The target is an AprI/Inh family metalloprotease inhibitor from an unclassified Pseudomonas, and the sequence used may be a single domain of it. The site consists of β-strands and neighbouring loops, and the binder is a 123-residue nanobody (VHH). All structures and binding changes described here are computational predictions, not experimental observations.

Target: MTPQTLSCRAAAWLLATLMMFYGAITMASSLLLADPSELVGHWQLQQAAQPGNSCALDLLQNAALGDGAECLSKWIGEAAVGWFPEPDGIAITGREGSRVIFFSRQKEGLYEARLKTDELIVLQRAR

Starting nanobody: QVQLQESGGGLVQAGGSLRLSCAASGRTDSIYTMGWFRQAPGKEREFVTAIITSVDFANYADSVKGRFTISRDNAKNTAYLQMNSLKPEDTAVYYCAGMEGFGGEAESEYDYWGQGTQVTVSS

Structure prediction before any mutation:
Amino acid sequence: MTPQTLSCRAAAWLLATLMMFYGAITMASSLLLADPSELVGHWQLQQAAQPGNSCALDLLQNAALGDGAECLSKWIGEAAVGWFPEPDGIAITGREGSRVIFFSRQKEGLYEARLKTDELIVLQRAR
Amino acid sequence: QVQLQESGGGLVQAGGSLRLSCAASGRTDSIYTMGWFRQAPGKEREFVTAIITSVDFANYADSVKGRFTISRDNAKNTAYLQMNSLKPEDTAVYYCAGMEGFGGEAESEYDYWGQGTQVTVSS
Repeated sequence: MTPQTLSCRAAAWLLATLMMFYGAITMASSLLLADPSELVGHWQLQQAAQPGNSCALDLLQNAALGDGAECLSKWIGEAAVGWFPEPDGIAITGREGSRVIFFSRQKEGLYEARLKTDELIVLQRAR
Repeated sequence: QVQLQESGGGLVQAGGSLRLSCAASGRTDSIYTMGWFRQAPGKEREFVTAIITSVDFANYADSVKGRFTISRDNAKNTAYLQMNSLKPEDTAVYYCAGMEGFGGEAESEYDYWGQGTQVTVSS
């Protein structure tokens, strides 16, 4: 889409409408973006090759990781401190706020990621 | 509701091979993990192997690694257990199991069970 050349009032309406339209279309057209409130709660992490090697992982309302953050940090080899929903997944963030690992949605309540070692880990709602 | 049906059991000599099948019917799109357990006479049922809907990943009990291979045909909703280099200690009733989430090695984690098929390995 080319830059807008409309009048100030029309440009303001078009920009507001366009931003709402682009936001809605982008989110609705190809990817699922979960509301944070739908993801908050108690989860379980498991290393798929060694399912007994598991941790709790709490996703807190303030976008922080609770119980289990230190366990996940050990598995990925860097600090895991926060989280936020991304299209079709959950991003885990480090101390600098960048993504350190991404959990891809497989179905409601069940996500997968790969460690740097290519080991599969599973994040699912705690039973 | 999901129903599981095993087939392919039988009598085989040590060193031989056997292929088990587990056909799933019903709400099969809800299953994320399918696996095999076995129970020898006088023993508790034990984990053998499991595969998740991502067909590139499977777990194996140490006692069967390198000899058994699990696979899945998603179009047929069927899991297969290829058993090679069979030993008398592999003699057991083999059960197919399934669940909607990721399942580990504990049988209590699995929601759906077949009726079992006998495998007998003679020396």

Numbering is sequential along each chain and follows no antibody scheme. The target's strands contribute Q46, Q47, Q106, K107, L110, E112, R114, L120, V122 and Q124, while its loops supply A48, A49, P51, E108, G109 and R127. Each round makes replacements in the parent, the best nanobody so far.

## Round 1: G104Y

G104, in the nanobody's CDR3, only grazes target P51. Replacing it with tyrosine is predicted to be beneficial, and the variant becomes the parent. Y104 rests against P51, while binder F57 trades target A49 for R114. An aromatic ring pairs well with proline and probably covers surface that glycine leaves bare.

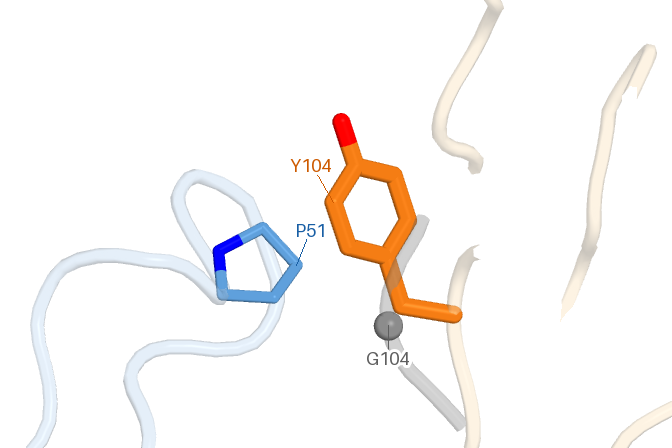
G104Y beside target P51, with the old side chain in gray, the new one in orange and target residues in blue. Each close-up shows one of several predicted models, with close polar atoms joined by dashes; the description keeps to bonds found in a majority of the models.

## Round 2: S54R

S54, in CDR2, makes marginal contact with target R114 and L120. Arginine here is predicted to be strongly deleterious and is not kept. R54 forms a salt bridge with target E112, but binder F57 leaves R114 and L120 for A49. The lost packing may outweigh the new charge pair.

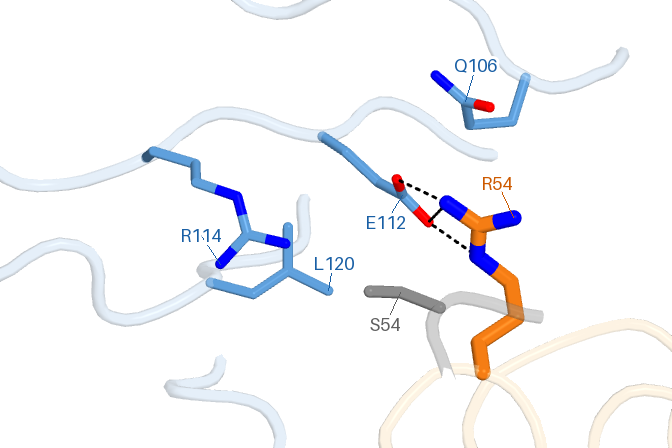
S54R with target Q106, E112, R114 and L120.

## Round 3: G101F and F102L

In CDR3, G101 brushes target L110 and Q124. F102 lies against target Q46, A48, P51 and V122, with a backbone hydrogen bond to Q124. Together, the replacements are predicted to be beneficial, and both are carried forward.

F101 covers target K107 and L110, and L102 retains Q46, V122 and the backbone bond. Binder S54 gains a hydrogen bond to target E112, and Y104 reaches Q46. Meanwhile, binder F57 exchanges R114 and L120 for A49, and N59 loses its bond to the target's A48 backbone. Hydrophobic coverage may now be better distributed, but neither replacement can be credited alone.

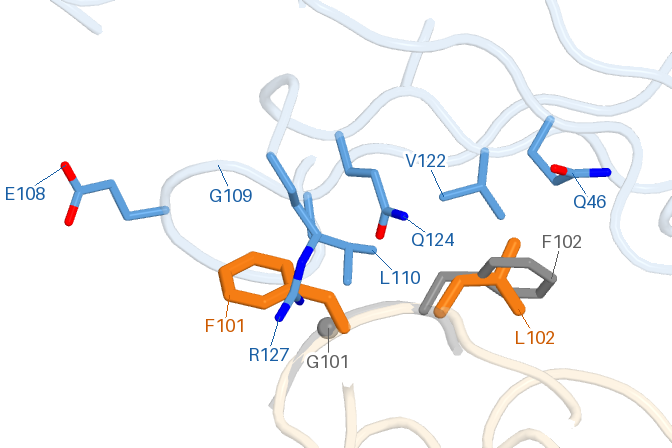
G101F and F102L with target Q46, L110, V122 and Q124.

## Round 4: M99W and Y104E

Binder M99 scarcely reaches target R127, while Y104 contacts Q46 and P51 and hydrogen-bonds to the A48 backbone. The pair is predicted to be deleterious, so the parent stands. W99 leans on R127, and E104 keeps both packing partners while bonding to Q46 and the target's G52 backbone. Binder N59 and E105 gain contacts, but S54 loses E112. Removing the tyrosine ring could be the cost, although the two effects cannot be separated.

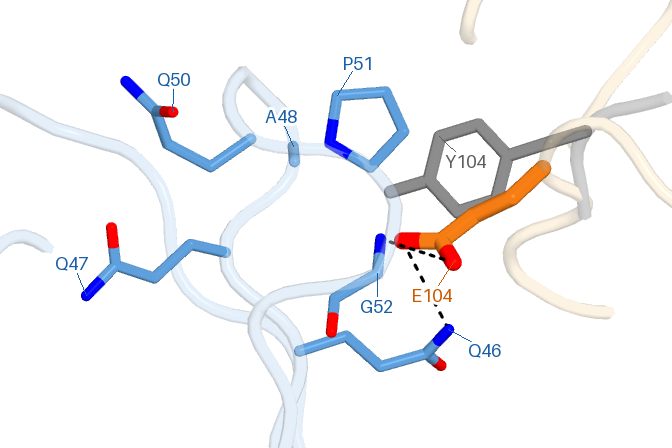
Y104E with target Q46, A48, P51 and G52.

## Round 5: Y104K

Lysine alone replaces Y104, which touches target Q46 and P51 and bonds to the A48 backbone. The change is predicted to be strongly deleterious and is dropped. K104 retains only P51, suggesting that a flexible, charged chain cannot reproduce tyrosine's combination of a broad face and a hydrogen bond.

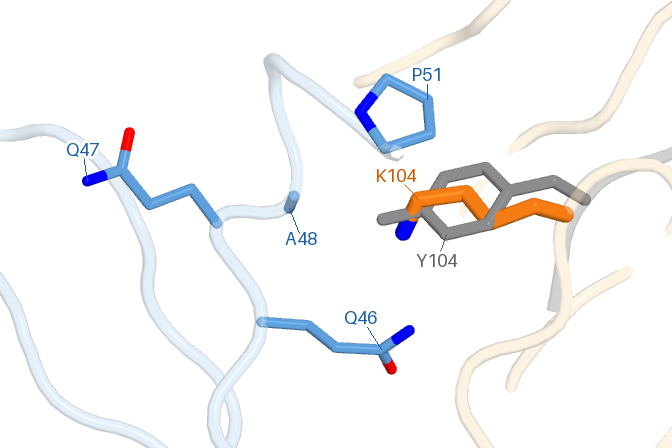
Y104K with target Q46, Q47, A48 and P51.

## Round 6: E100Y and F101R

Binder E100 makes a backbone hydrogen bond to target K107, and F101 covers K107 and L110. This combination is predicted to be strongly deleterious and is discarded. The nanobody cannot be placed reliably, so no new contacts can be assigned. Arginine near K107 might be repelled, but either replacement could be responsible.

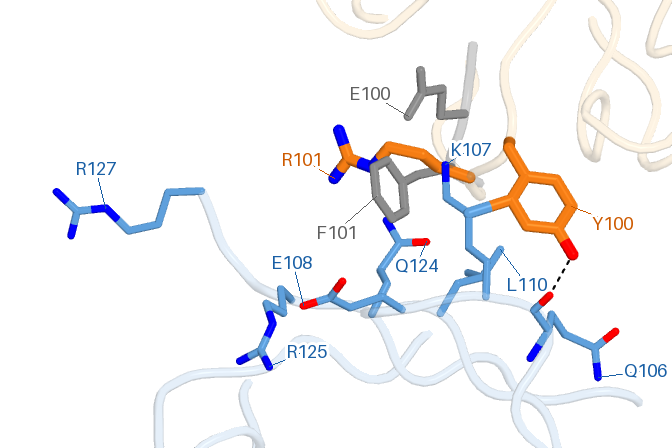
E100Y and F101R with target K107, L110, Q124 and R127.

## Round 7: L102V

Binder L102 sits against target Q46 and V122, its backbone bonded to Q124. Valine is predicted to be deleterious, and leucine stays. V102 preserves V122 and the backbone bond but loses Q46, presumably because it is too short. A new backbone bond from binder E109 to target R127 does not compensate.

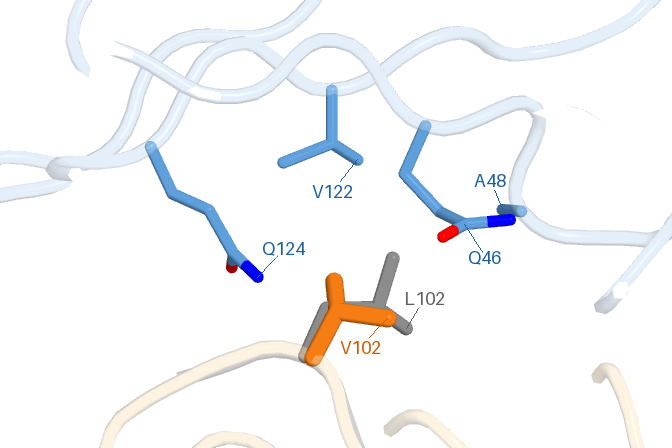
L102V with target Q46, A48, V122 and Q124.

## Round 8: Y32K

Y32, in CDR1, lies against target L110 and E112 and hydrogen-bonds to the latter. Lysine is predicted to be strongly deleterious and is not adopted. No dependable binding geometry emerges. Although lysine could in principle pair with E112, it probably cannot stand in for the ring against L110.

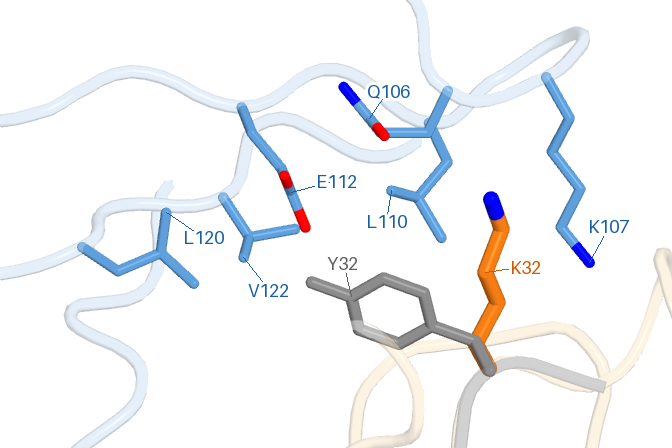
Y32K, overlaid on the parent's pose, with target K107, L110 and E112.

## Round 9: L102Q

Glutamine takes the place of L102, which contacts target Q46 and V122 and bonds to Q124 through its backbone. The replacement is predicted to be strongly deleterious, leaving the parent unchanged. The modelled complex is too uncertain to interpret, but an amide plausibly suits the nonpolar V122 surface poorly.

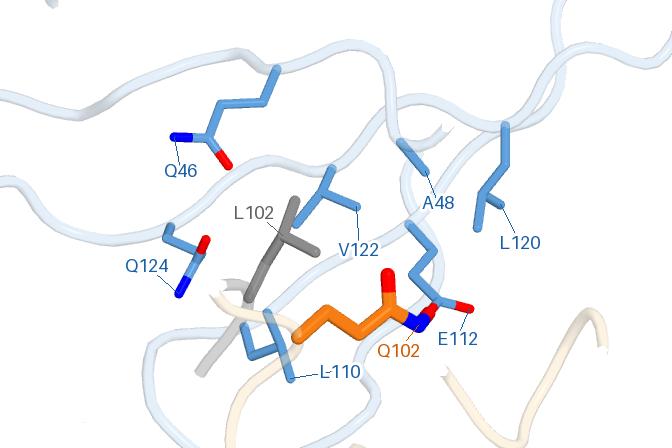
L102Q with target Q46, L110, V122 and Q124.

## Round 10: L102I and Y104R

Both binder residues touch target Q46, with L102 also engaging V122 and Q124, and Y104 engaging P51 and A48. Changing them together is predicted to be strongly deleterious, and neither replacement is kept. The docking is unreliable. Arginine may share lysine's shortcomings at 104, so this round says little about isoleucine itself.

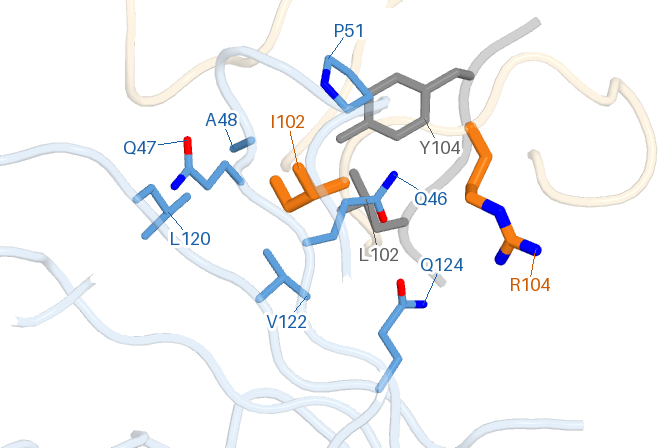
L102I and Y104R with target Q46, A48, P51 and V122.

## Round 11: L102N

Asparagine replaces the leucine that spans target Q46 and V122 and bonds to Q124. It is predicted to be strongly deleterious and is set aside. The model settles on no trustworthy arrangement. Since asparagine resembles leucine in shape, polarity is the likelier problem.

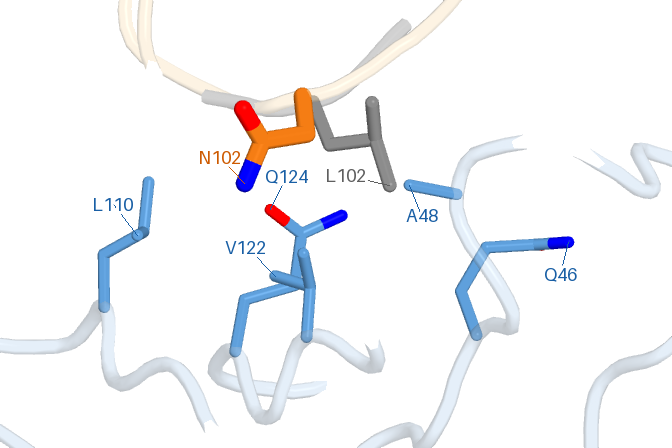
L102N, overlaid on the parent's pose, with target Q46, V122 and Q124.

## Round 12: V55I and L102T

V55, in CDR2, touches target L120, and L102 has its usual partners, Q46, V122 and Q124. The two replacements are predicted to be strongly deleterious, and the parent is retained.

The nanobody shifts, bringing I55 against target Q106, while T102 hydrogen-bonds to Q46 and Q124 but leaves V122. In CDR1, Y32 gives up target E112 for K107 and the E108 backbone, and D29 takes over from S30 in bonding to K107. The added polar contacts apparently do not repay those lost, though the cause cannot be assigned to one replacement.

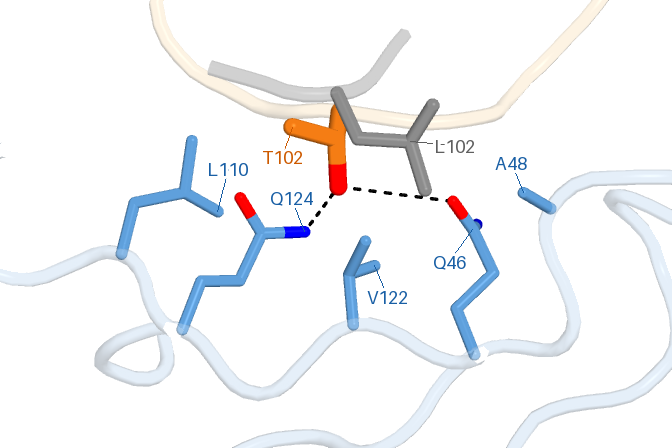
L102T with target Q46, L110, V122 and Q124.

## Round 13: L102H and E109Q

Binder L102 contacts target Q46, V122 and Q124, whereas E109 only skims R127. The double replacement is predicted to be strongly deleterious and is not retained. Its placement on the target is unresolved. A polar ring beside V122 and the loss of negative charge near R127 could each contribute.

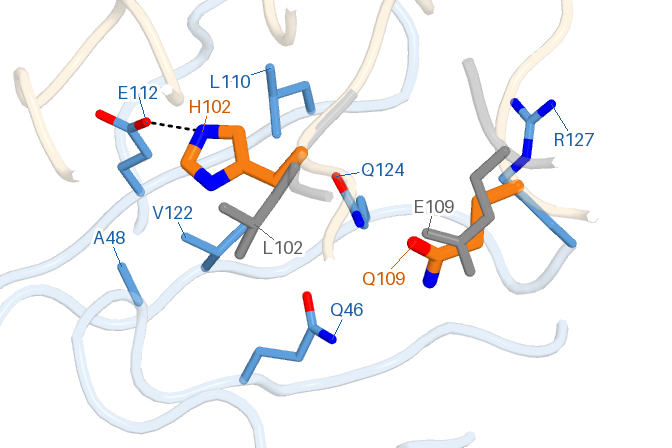
L102H and E109Q with target Q46, V122, Q124 and R127.

## Round 14: L102Y

Tyrosine replaces L102 at its contacts with target Q46, V122 and Q124. The effect is predicted to be deleterious, so leucine remains. Y102 loses Q46 but keeps the other two, reaches A48, L110 and L120, and hydrogen-bonds to E112. Despite further gains, including a salt bridge from binder E100 to target K107, CDR1 suffers: Y32 loses E112 and S30 loses K107. The larger side chain seems to compete with Y32.

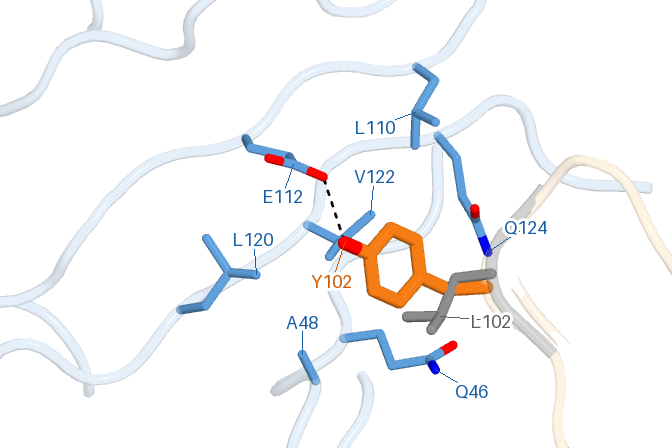
L102Y with target L110, E112, L120 and V122.

## Round 15: L102T

Threonine is now the only replacement, removing the leucine that meets target Q46, V122 and Q124. It is predicted to be strongly deleterious and goes no further. No credible complex is obtained. Similarly shaped valine costs less, which again points to a preference for a nonpolar side chain.

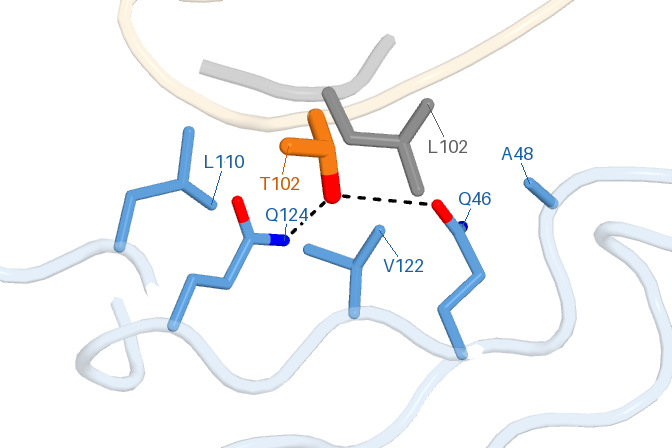
L102T with target Q46, L110, V122 and Q124.

## Round 16: S54R

In the current parent, S54 hydrogen-bonds to target E112. Arginine is predicted to be beneficial, and this variant becomes the parent. R54 lies along E112 and forms a salt bridge with it, while binder Y32 gains target V122.

The same replacement is predicted to be strongly deleterious in round 2, and the two parents differ only by G101F and F102L. Binder F57 has already left target R114 and L120 in this background, so the salt bridge may now come without that sacrifice.

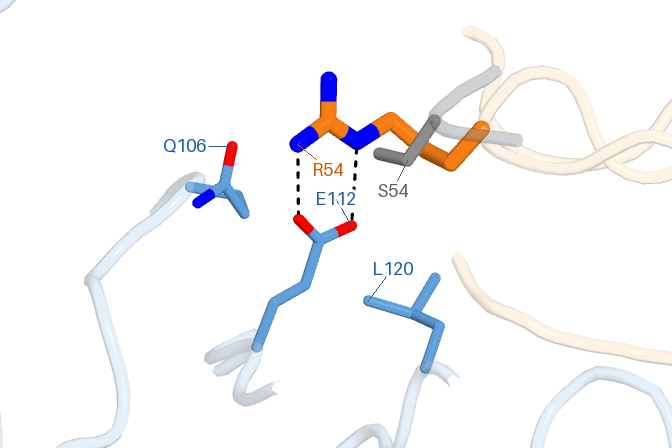
S54R with target Q106, E112 and L120.

## Round 17: Y32F

Binder Y32 contacts target L110, E112 and V122 and hydrogen-bonds to E112. Removing its hydroxyl is predicted to be deleterious, and tyrosine is kept. F32 holds L110 and V122 but loses E112 entirely. Binder E100 gains a salt bridge to target K107, yet the hydroxyl's bond appears to be worth more.

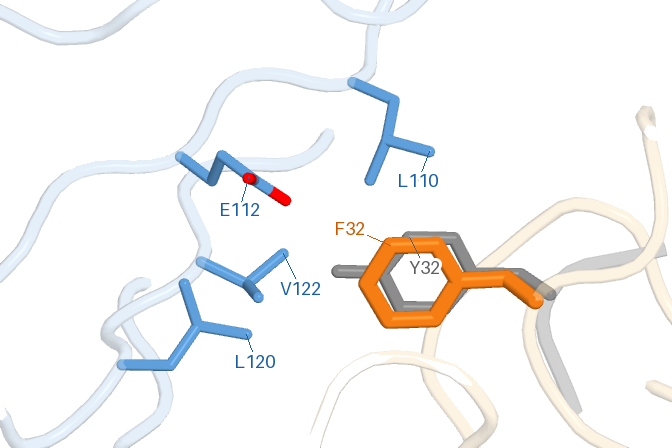
Y32F with target L110, E112, L120 and V122.

## The resulting design

The best design is that of round 16, carrying S54R, G101F, F102L and G104Y. Its interface is modelled with confidence, and it is predicted to bind far better than the starting nanobody.

Final nanobody: QVQLQESGGGLVQAGGSLRLSCAASGRTDSIYTMGWFRQAPGKEREFVTAIITRVDFANYADSVKGRFTISRDNAKNTAYLQMNSLKPEDTAVYYCAGMEFLGYEAESEYDYWGQGTQVTVSS

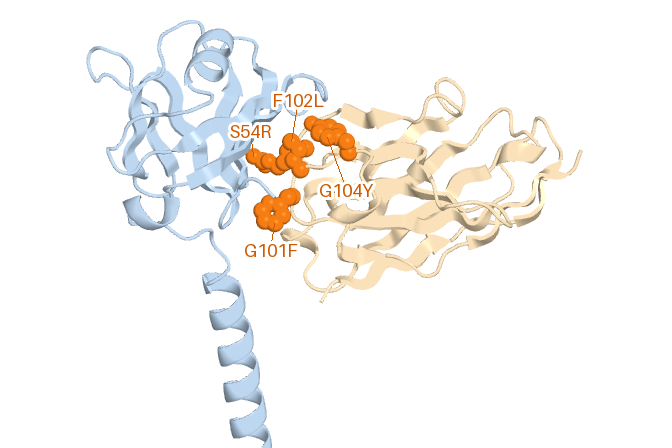
The final complex, with the target in pale blue, the binder in pale orange and the replaced side chains as orange spheres.

## What the target asks of a binder

The predictions favor nonpolar coverage of the target's strands, with specific polar bonds alongside. Leucine is preferred at binder position 102, against target Q46, A48 and V122, with its backbone bonded to Q124. Its neighbour F101 covers K107, L110 and Q124, although this pair's benefit is only seen jointly. Tyrosine is favored at 104, for target Q46, P51 and the Q47 and A48 backbone, and at 32, where the ring covers L110 and V122 and the hydroxyl bonds to E112. Arginine at 54 also engages E112, but is favored only with F101 and L102 in place.

Supporting contacts come from binder V55 on target A48 and L120, F57 on A49 and P51, the S30 and E100 backbones on K107, and an E109 salt bridge to R127. The predictions disfavor small, polar or tyrosine side chains at 102, lysine at 32 or 104, and new contacts gained at the expense of the bond between binder Y32 and target E112.